The surface covered by this nanobody was a patch of helices and loops on a gamma-glutamylcyclotransferase from unclassified Zobellviridae, where aromatic and aliphatic side chains lay beside acidic ones. The effects described here come from structures and outcomes computed by a prediction model, and real binding may differ.

Target sequence: MHKLIAVYGSLREGLHNHCVLNGAEKVGNTIIKGWDMFSLGGFPYVLKGEGDVVIEVYKVDNSDTLEDLDCLEGYPTFYDRVDDLDTEFGKASMYFMHNHYTVGNPAVESGDWFDYTTNGGR

Starting nanobody: QVQLQESGGGLVQAGGSLRLSCAASGTIDGLPSMGWYRQAPGKEREFVATINSVGFPLYADSVKGRFTISRDNAKNTVYLQMNSLKPEDTAVYYCAVGRGPLTPREKFYDYWGQGTQVTVSS

Predicted starting complex, target first:
Amino acid sequence: MHKLIAVYGSLREGLHNHCVLNGAEKVGNTIIKGWDMFSLGGFPYVLKGEGDVVIEVYKVDNSDTLEDLDCLEGYPTFYDRVDDLDTEFGKASMYFMHNHYTVGNPAVESGDWFDYTTNGGR
Amino acid sequence: QVQLQESGGGLVQAGGSLRLSCAASGTIDGLPSMGWYRQAPGKEREFVATINSVGFPLYADSVKGRFTISRDNAKNTVYLQMNSLKPEDTAVYYCAVGRGPLTPREKFYDYWGQGTQVTVSS
Repeated sequence: MHKLIAVYGSLREGLHNHCVLNGAEKVGNTIIKGWDMFSLGGFPYVLKGEGDVVIEVYKVDNSDTLEDLDCLEGYPTFYDRVDDLDTEFGKASMYFMHNHYTVGNPAVESGDWFDYTTNGGR
Repeated sequence: QVQLQESGGGLVQAGGSLRLSCAASGTIDGLPSMGWYRQAPGKEREFVATINSVGFPLYADSVKGRFTISRDNAKNTVYLQMNSLKPEDTAVYYCAVGRGPLTPREKFYDYWGQGTQVTVSS
């Protein structure tokens, strides 16, 4: 069985955790609405809101890779996961955080973590 | 590119306490998990505790309630306060820096210290 995984942070192509996807097929890039992104420094989180988030979607059909993703993200202890995210590519899973970490963290107003990290945090 | 230096190990009687420190230097991509593993003679290395950049900890069941992990982000230093020590806690303790926001899985820890010996006498 395969699962569509929407990634917005360190798992994105060109970023340091991308290899955890273990060569999964990239389905495409898109923007999802209704989420706000914030920085924890070396990685971001998203929570439900009014913003836009740039995502990449991958087809993951390896159960070990799915388990590695949950473990990497500290699910369900640190990150939670939505499994019914609507995208133009179909329903996807995405890791997100509840709002208790929003105070004091810089907003990533563009919703684009790749741009944020490659352009010095702006 | 990350160098880790453990300190604080030693010999202690059962029921005693020790505090381990681990300072990280060099370039760290983001603010990863910092944690502790241990290896007793003739045994596999096992997870002890990890803590992420926002101070959220995770512990192995065998140490919960006795050990406390903390970190000082300004100094890139992680600490392990070990109380109520038992002879079974005798091991070399390794500091490690991991890629994920919070994970006990050894495969996600890319940088390792040389270890510090903790010996608990009966």

Residues are numbered sequentially along each chain, without an antibody numbering scheme. In the starting model, the binder's CDR2 lay against the target's loop residues Leu40, Thr77, Phe78 and Tyr101. CDR3 reached across the target's Phe43, Phe78 and Tyr79 to helical residues including Asn17, Val20, Asp68, Cys71 and Leu72. Each mutant was made from the best design so far, called the parent, and compared with it.

Gly30Asn, in CDR1, was predicted to be tolerated, with no clear gain or loss. The glycine had only grazed the target's Gly41 and Gly42, whereas asparagine rested against both. That closer contact with the loop brought no evident benefit, and the starting design remained the parent.

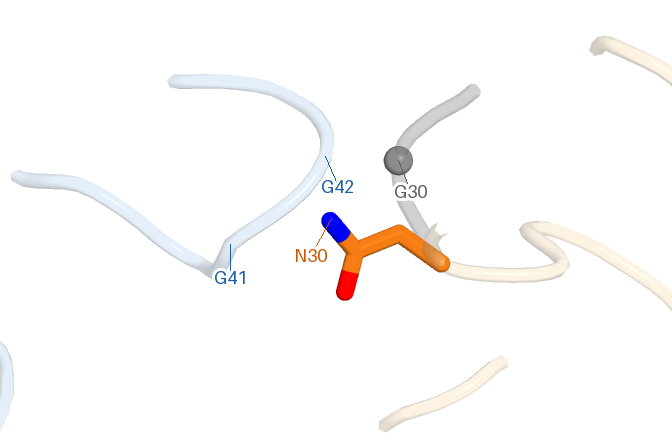
Gly30Asn beside the target's Gly41 and Gly42, with the old side chain in gray, the new one in orange and target residues in blue. These views use one predicted model apiece and draw its polar contacts as dashes; the text counts only contacts that most of the models share.

Pro101Phe and Arg105Lys, made together in CDR3, scored above the parent. Phe101 kept the proline's contacts with the target's Phe43, Glu73, Phe78 and Tyr79 and added a backbone-to-backbone hydrogen bond with Leu72. Unlike proline, phenylalanine has a backbone NH to donate, and its ring plausibly suited these aromatic surroundings. Lys105 retained the arginine's salt bridge to the target's Asp68 and its contact with Cys71, but lost the bridge to Glu67.

Elsewhere, the binder's Pro32 gained contact with the target's Phe43, while its Leu102 and Thr103 lost hydrogen bonds to the target backbone. This mutant alone could not apportion the credit, and both substitutions were carried forward.

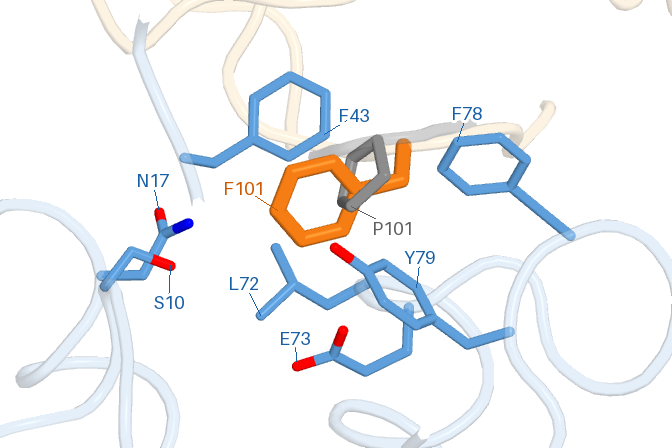
Pro101Phe among the target's Phe43, Leu72, Glu73, Phe78 and Tyr79.

With Gly30Asn made on this new parent, the modelled interaction got stronger. Here the glycine had lightly brushed the target's His16, and asparagine both leaned against the histidine and hydrogen-bonded to it through the binder's backbone. The same substitution had now met a different partner, suggesting that its value depended on how the rest of the binder sat. Asn30 was kept.

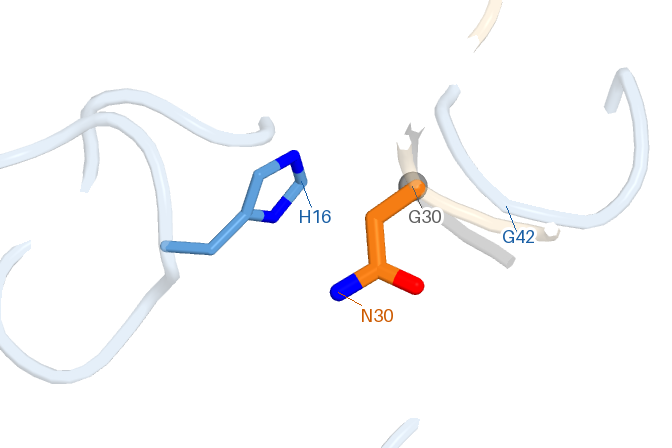
Gly30Asn near the target's His16 and Gly42.

Glu106Ala, in CDR3, scored about level with the parent. Neither side chain made a lasting contact with the target, which was consistent with the charge being dispensable here. The parent kept its glutamate.

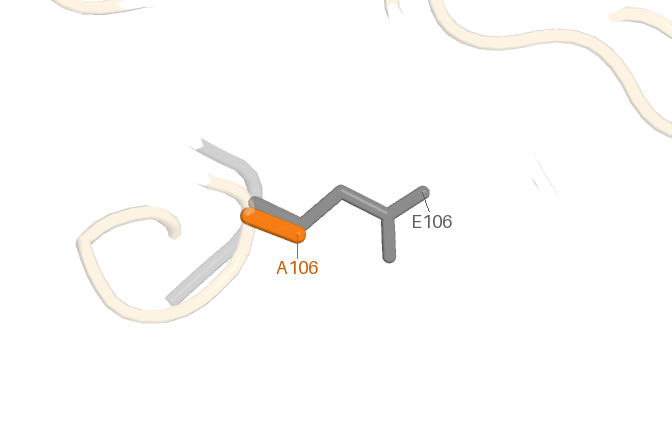
Glu106Ala, with no target residue close enough to be drawn.

Asn30Gly in CDR1, combined with Pro104Thr in CDR3, was predicted to be severely damaging. Gly30 still made the backbone hydrogen bond to the target's His16 but no longer nestled against it. Neither proline nor threonine at 104 touched the target consistently. Undoing the previous gain probably contributed, and removing a proline may have loosened CDR3, but Pro104Thr was never tested alone. The pair was discarded.

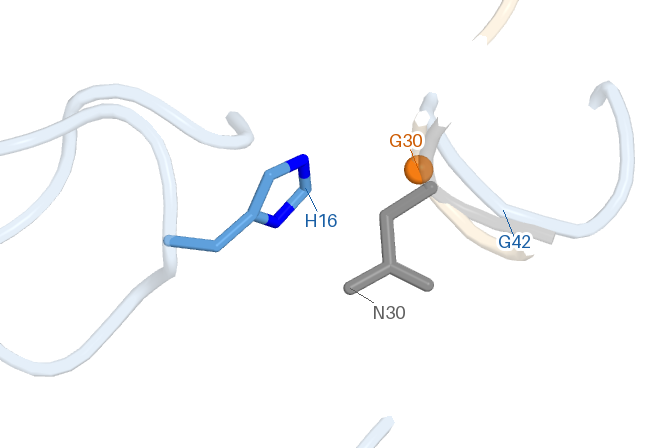
Asn30Gly near the target's His16 and Gly42.

Gly100Val, in CDR3, scored far below the parent. The glycine had made only a glancing contact with the target's Leu72, and with valine the binder could not be placed on the target with confidence. There were therefore no reliable new contacts to read. A branched side chain may not have fitted, or the loop may have needed a backbone shape that glycine adopts more easily. Gly100 stayed.

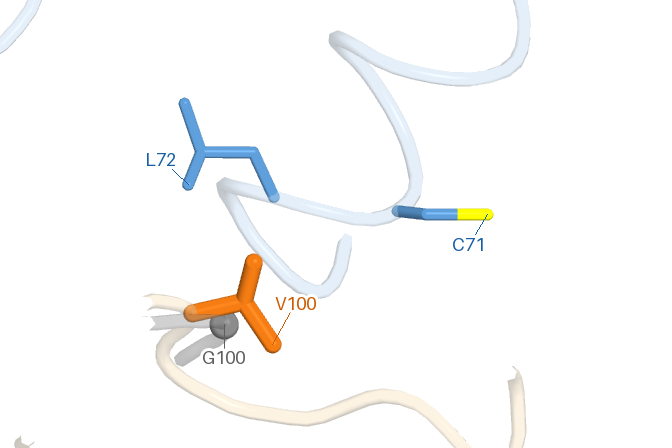
Gly100Val near the target's Cys71 and Leu72.

Pro57Thr, in CDR2, was predicted to be advantageous. Neither residue had a persistent contact with the target, so the contacts did not explain the gain. One possibility was that releasing proline's constraint on the backbone let neighboring binder residues settle better. Thr57 joined the parent.

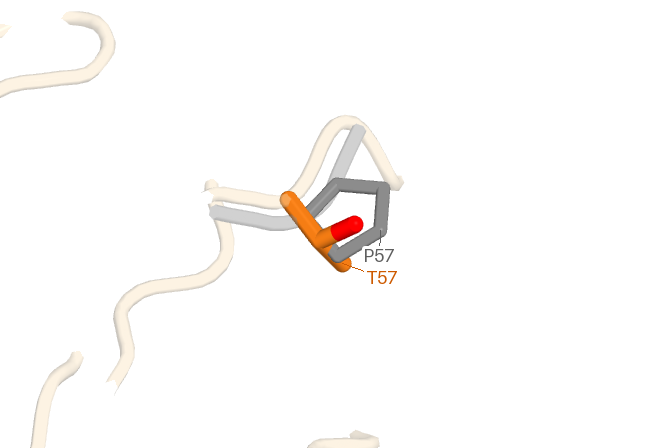
Pro57Thr, with no target residue near enough to be shown.

Next door in CDR2, Phe56Leu was expected to hurt. Leucine reached the same target residues as phenylalanine, Phe78 and Tyr101. The binder's Leu102, however, lost its contact with Phe78, while its Arg99 gained one with the target's Leu72. A broad, flat ring probably fitted the target's aromatic side chains better than a smaller branched group did, and Phe56 was retained.

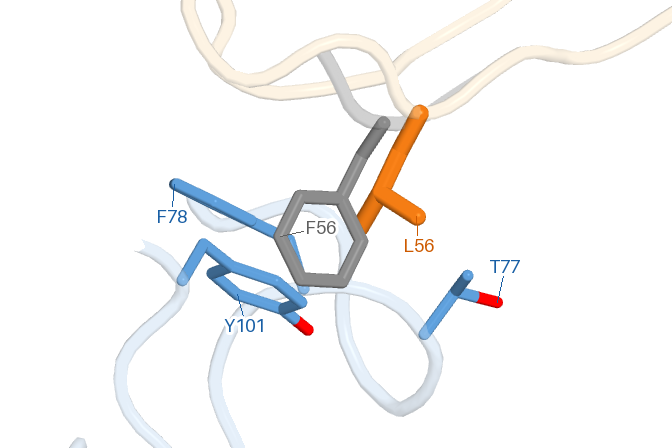
Phe56Leu by the target's Thr77, Phe78 and Tyr101.

The modelled interaction got weaker with Phe108Gly in CDR3. The phenylalanine had lain across the target's Val20, Asp68, Cys71 and Leu72, and glycine kept only a faint touch on Cys71. The binder's Arg99 also shifted, giving up its hydrogen bond to the target's His16 backbone for one to Asn17. Removing the ring presumably left a largely hydrophobic helical patch uncovered, and the parent was unchanged.

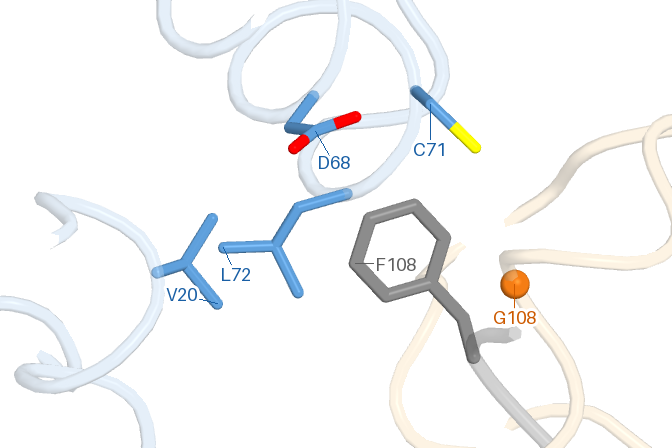
Phe108Gly facing the target's Val20, Asp68, Cys71 and Leu72.

Asn52Leu, in CDR2, scored below the parent. Both side chains sat against the target's Phe78, and the mutant even gained hydrogen bonds from the binder's Phe101 and Thr103 to the target backbone. The contacts thus offered no explanation. Asparagine's polar amide may have helped shape CDR2 in a way that leucine could not, and it was kept.

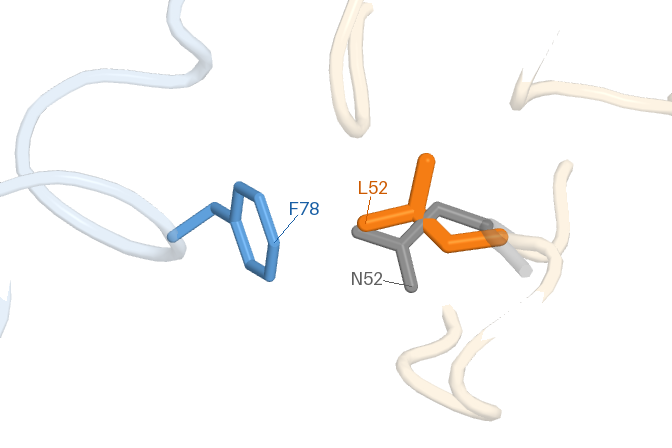
Asn52Leu against the target's Phe78.

Asn30Gly in CDR1, this time with Leu102Gly in CDR3, made the modelled interaction much weaker. Gly30 again kept its backbone hydrogen bond to the target's His16 without the side-chain packing. Leu102 had covered the target's Thr77 and Phe78, whereas glycine merely skimmed Gly74. The binder's Arg99 also lost its bond to His16, and its Phe101 lost packing against Leu72. Stripping side chains from separate parts of the interface probably compounded the cost, although the share due to Leu102Gly was unknown. Neither was adopted.

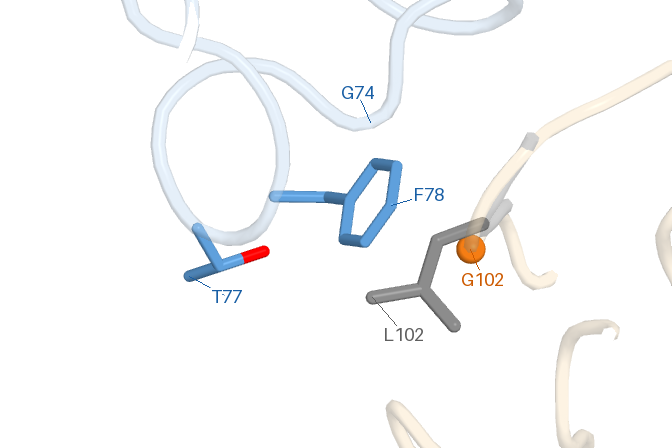
Leu102Gly beside the target's Gly74, Thr77 and Phe78.

Phe108Leu, in CDR3, was predicted to be damaging. Leucine held on to the target's Cys71 and Leu72 but missed Val20 and Asp68, and the binder's Phe101 no longer packed against Leu72. Hydrophobic character alone seemed insufficient without the ring's reach, so Phe108 remained.

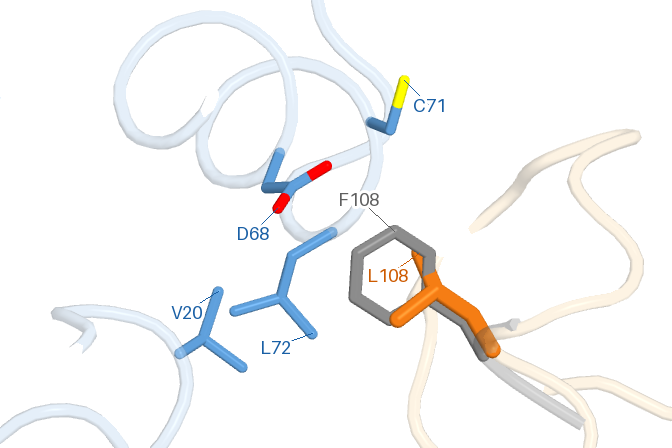
Phe108Leu opposite the target's Val20, Asp68, Cys71 and Leu72.

Asn30Gln, in CDR1, was predicted to be tolerated, scoring about the same as the parent. Glutamine reproduced both the backbone hydrogen bond and the packing with the target's His16. The site apparently accepted either length of amide side chain, and Asn30 stayed in place.

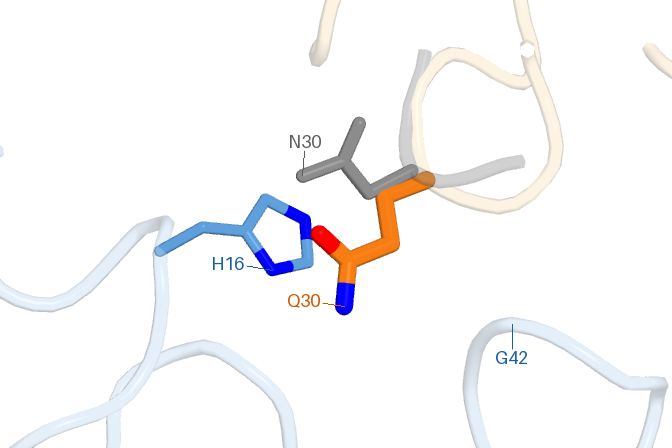
Asn30Gln near the target's His16 and Gly42.

Phe101Pro, restoring the original CDR3 residue, scored below the parent. Proline still met the target's Phe43, Glu73, Phe78 and Tyr79, but lost both the packing and the backbone hydrogen bond with Leu72. The binder's Arg99 let go of His16, and hydrogen bonds gained by its Asp29, Leu102 and Thr103 did not compensate. Because Lys105 was still present, this reversal isolated a predicted benefit of Phe101, which was retained.

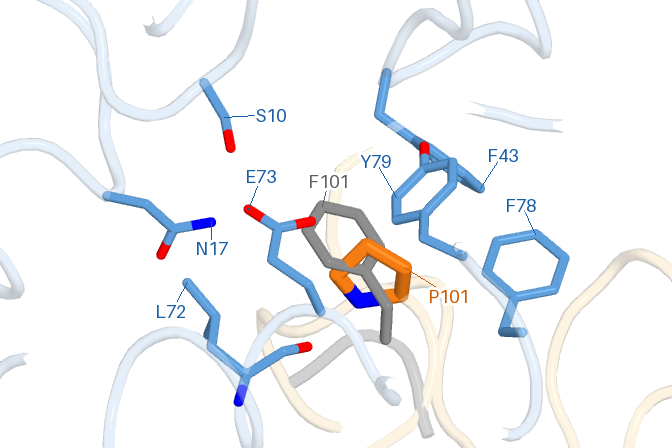
Phe101Pro among the target's Phe43, Leu72, Glu73, Phe78 and Tyr79.

Phe101Thr, at the same CDR3 position, was expected to hurt. Threonine preserved the backbone hydrogen bond with the target's Leu72 and the contacts with Phe43, Phe78 and Tyr79. In place of the ring's packing against Leu72 and Glu73, its hydroxyl bonded to their backbone, while the binder's Arg99 again lost its bond to His16. Extra polar contacts did not appear to replace a large nonpolar surface, and the parent stood.

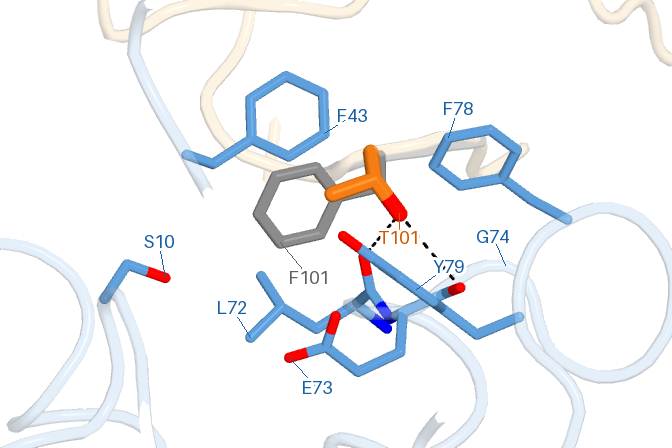
Phe101Thr with the target's Phe43, Leu72, Glu73, Phe78 and Tyr79.

Phe108Ile, in CDR3, scored far below the parent and was dropped. Of the ring's target partners, isoleucine kept only Cys71, and the bond from the binder's Arg99 to His16 disappeared. Lost coverage could not be the whole reason, since glycine had covered less and cost less. Isoleucine branches close to the backbone, which may have strained the loop or crowded its neighbors.

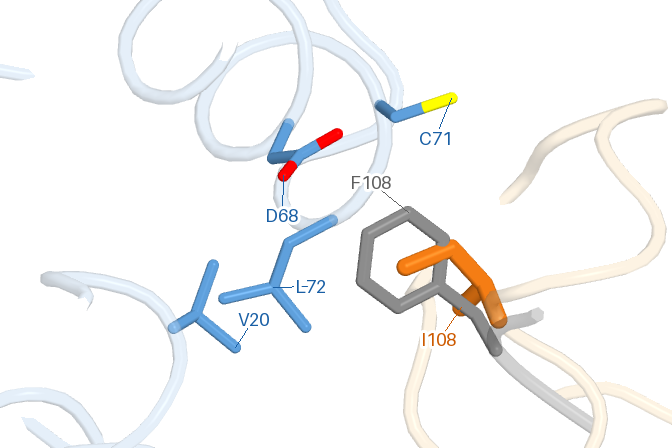
Phe108Ile facing the target's Val20, Asp68, Cys71 and Leu72.

With Ser53Phe in CDR2, the modelled interaction got weaker. Serine had only just reached the target's Phe43, while the new ring settled against Leu40. The binder's Val54 lost its own contact with Leu40, its Arg99 lost the His16 bond, and its Phe101 lost packing against Leu72. The added bulk seemed to displace existing contacts, so Ser53 was kept.

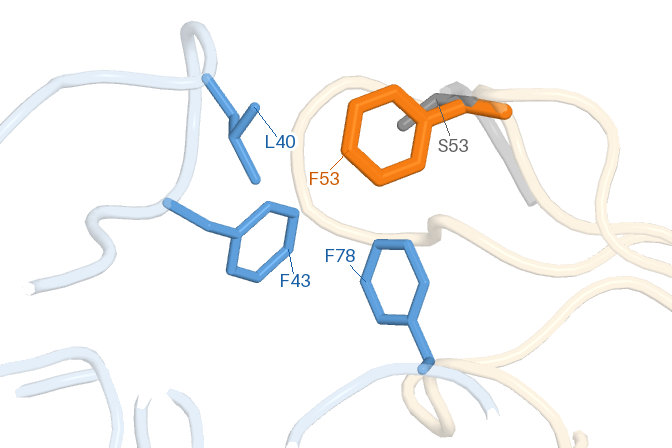
Ser53Phe near the target's Leu40, Phe43 and Phe78.

Phe101Ile, in CDR3, was predicted to be damaging and was not adopted. Isoleucine maintained the backbone hydrogen bond with the target's Leu72 and contacts with Glu73, Phe78 and Tyr79, but no longer packed against Phe43 or Leu72. The binder's Arg99 lost its His16 bond here too. Together with proline and threonine, this suggested that the site favored a ring large enough to span from Phe43 to Leu72.

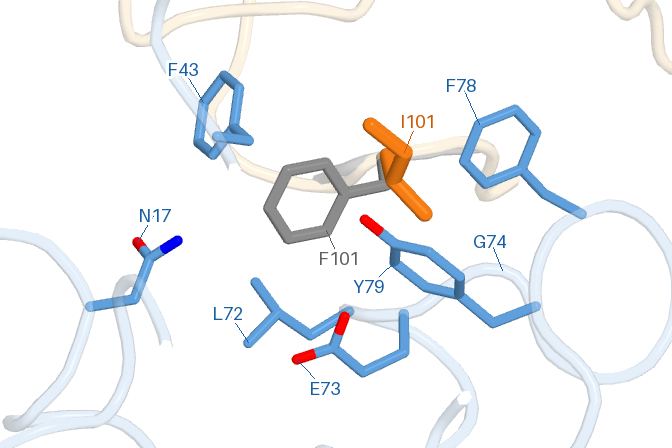
Phe101Ile among the target's Phe43, Leu72, Glu73, Phe78 and Tyr79.

The best design overall carried Gly30Asn, Pro57Thr, Pro101Phe and Arg105Lys. It scored far above the starting nanobody, and its interface was predicted with confidence.

Final nanobody: QVQLQESGGGLVQAGGSLRLSCAASGTIDNLPSMGWYRQAPGKEREFVATINSVGFTLYADSVKGRFTISRDNAKNTVYLQMNSLKPEDTAVYYCAVGRGFLTPKEKFYDYWGQGTQVTVSS

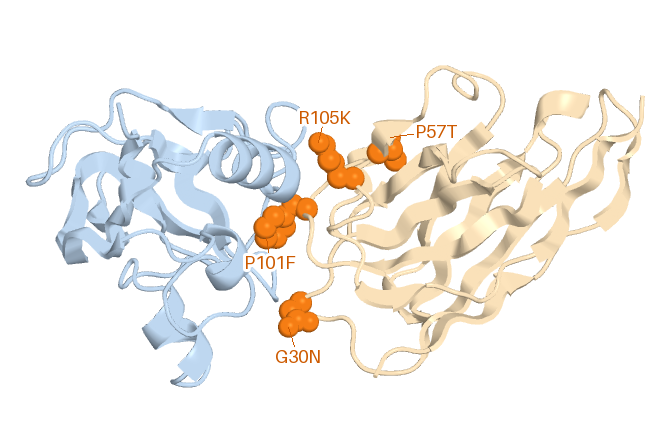
The whole final complex, with the target in pale blue, the binder in pale orange and side chains that differ from the start as orange spheres.

The predictions favored a binder that laid aromatic rings on this target at well-defined places. Phe101 spanned the target's Phe43, Leu72, Glu73, Phe78 and Tyr79 while bonding to the Leu72 backbone. Phe108 covered the helical patch of Val20, Asp68, Cys71 and Leu72, and Phe56 met the target's Phe78 and Tyr101. Every smaller replacement tried at these binder positions was predicted to hurt.

Around them, the models favored an amide side chain at binder position 30 against the target's His16, glycine at 100, asparagine over leucine at 52, serine over phenylalanine at 53, and threonine over proline at 57. Position 106 accepted alanine as readily as glutamate. The binder's Arg99 bonded to the target's His16 backbone and its Lys107 paired with Asp68, though neither was varied. Leu102 and Pro104 looked worth keeping, but had been changed only alongside Asn30Gly.

The predictions argued for avoiding shrunken aromatic anchors, especially isoleucine at 108, and added bulk at 53 or 100. They also gave no reason to trade close packing for extra hydrogen bonds, which repeatedly appeared in mutants that scored below their parent.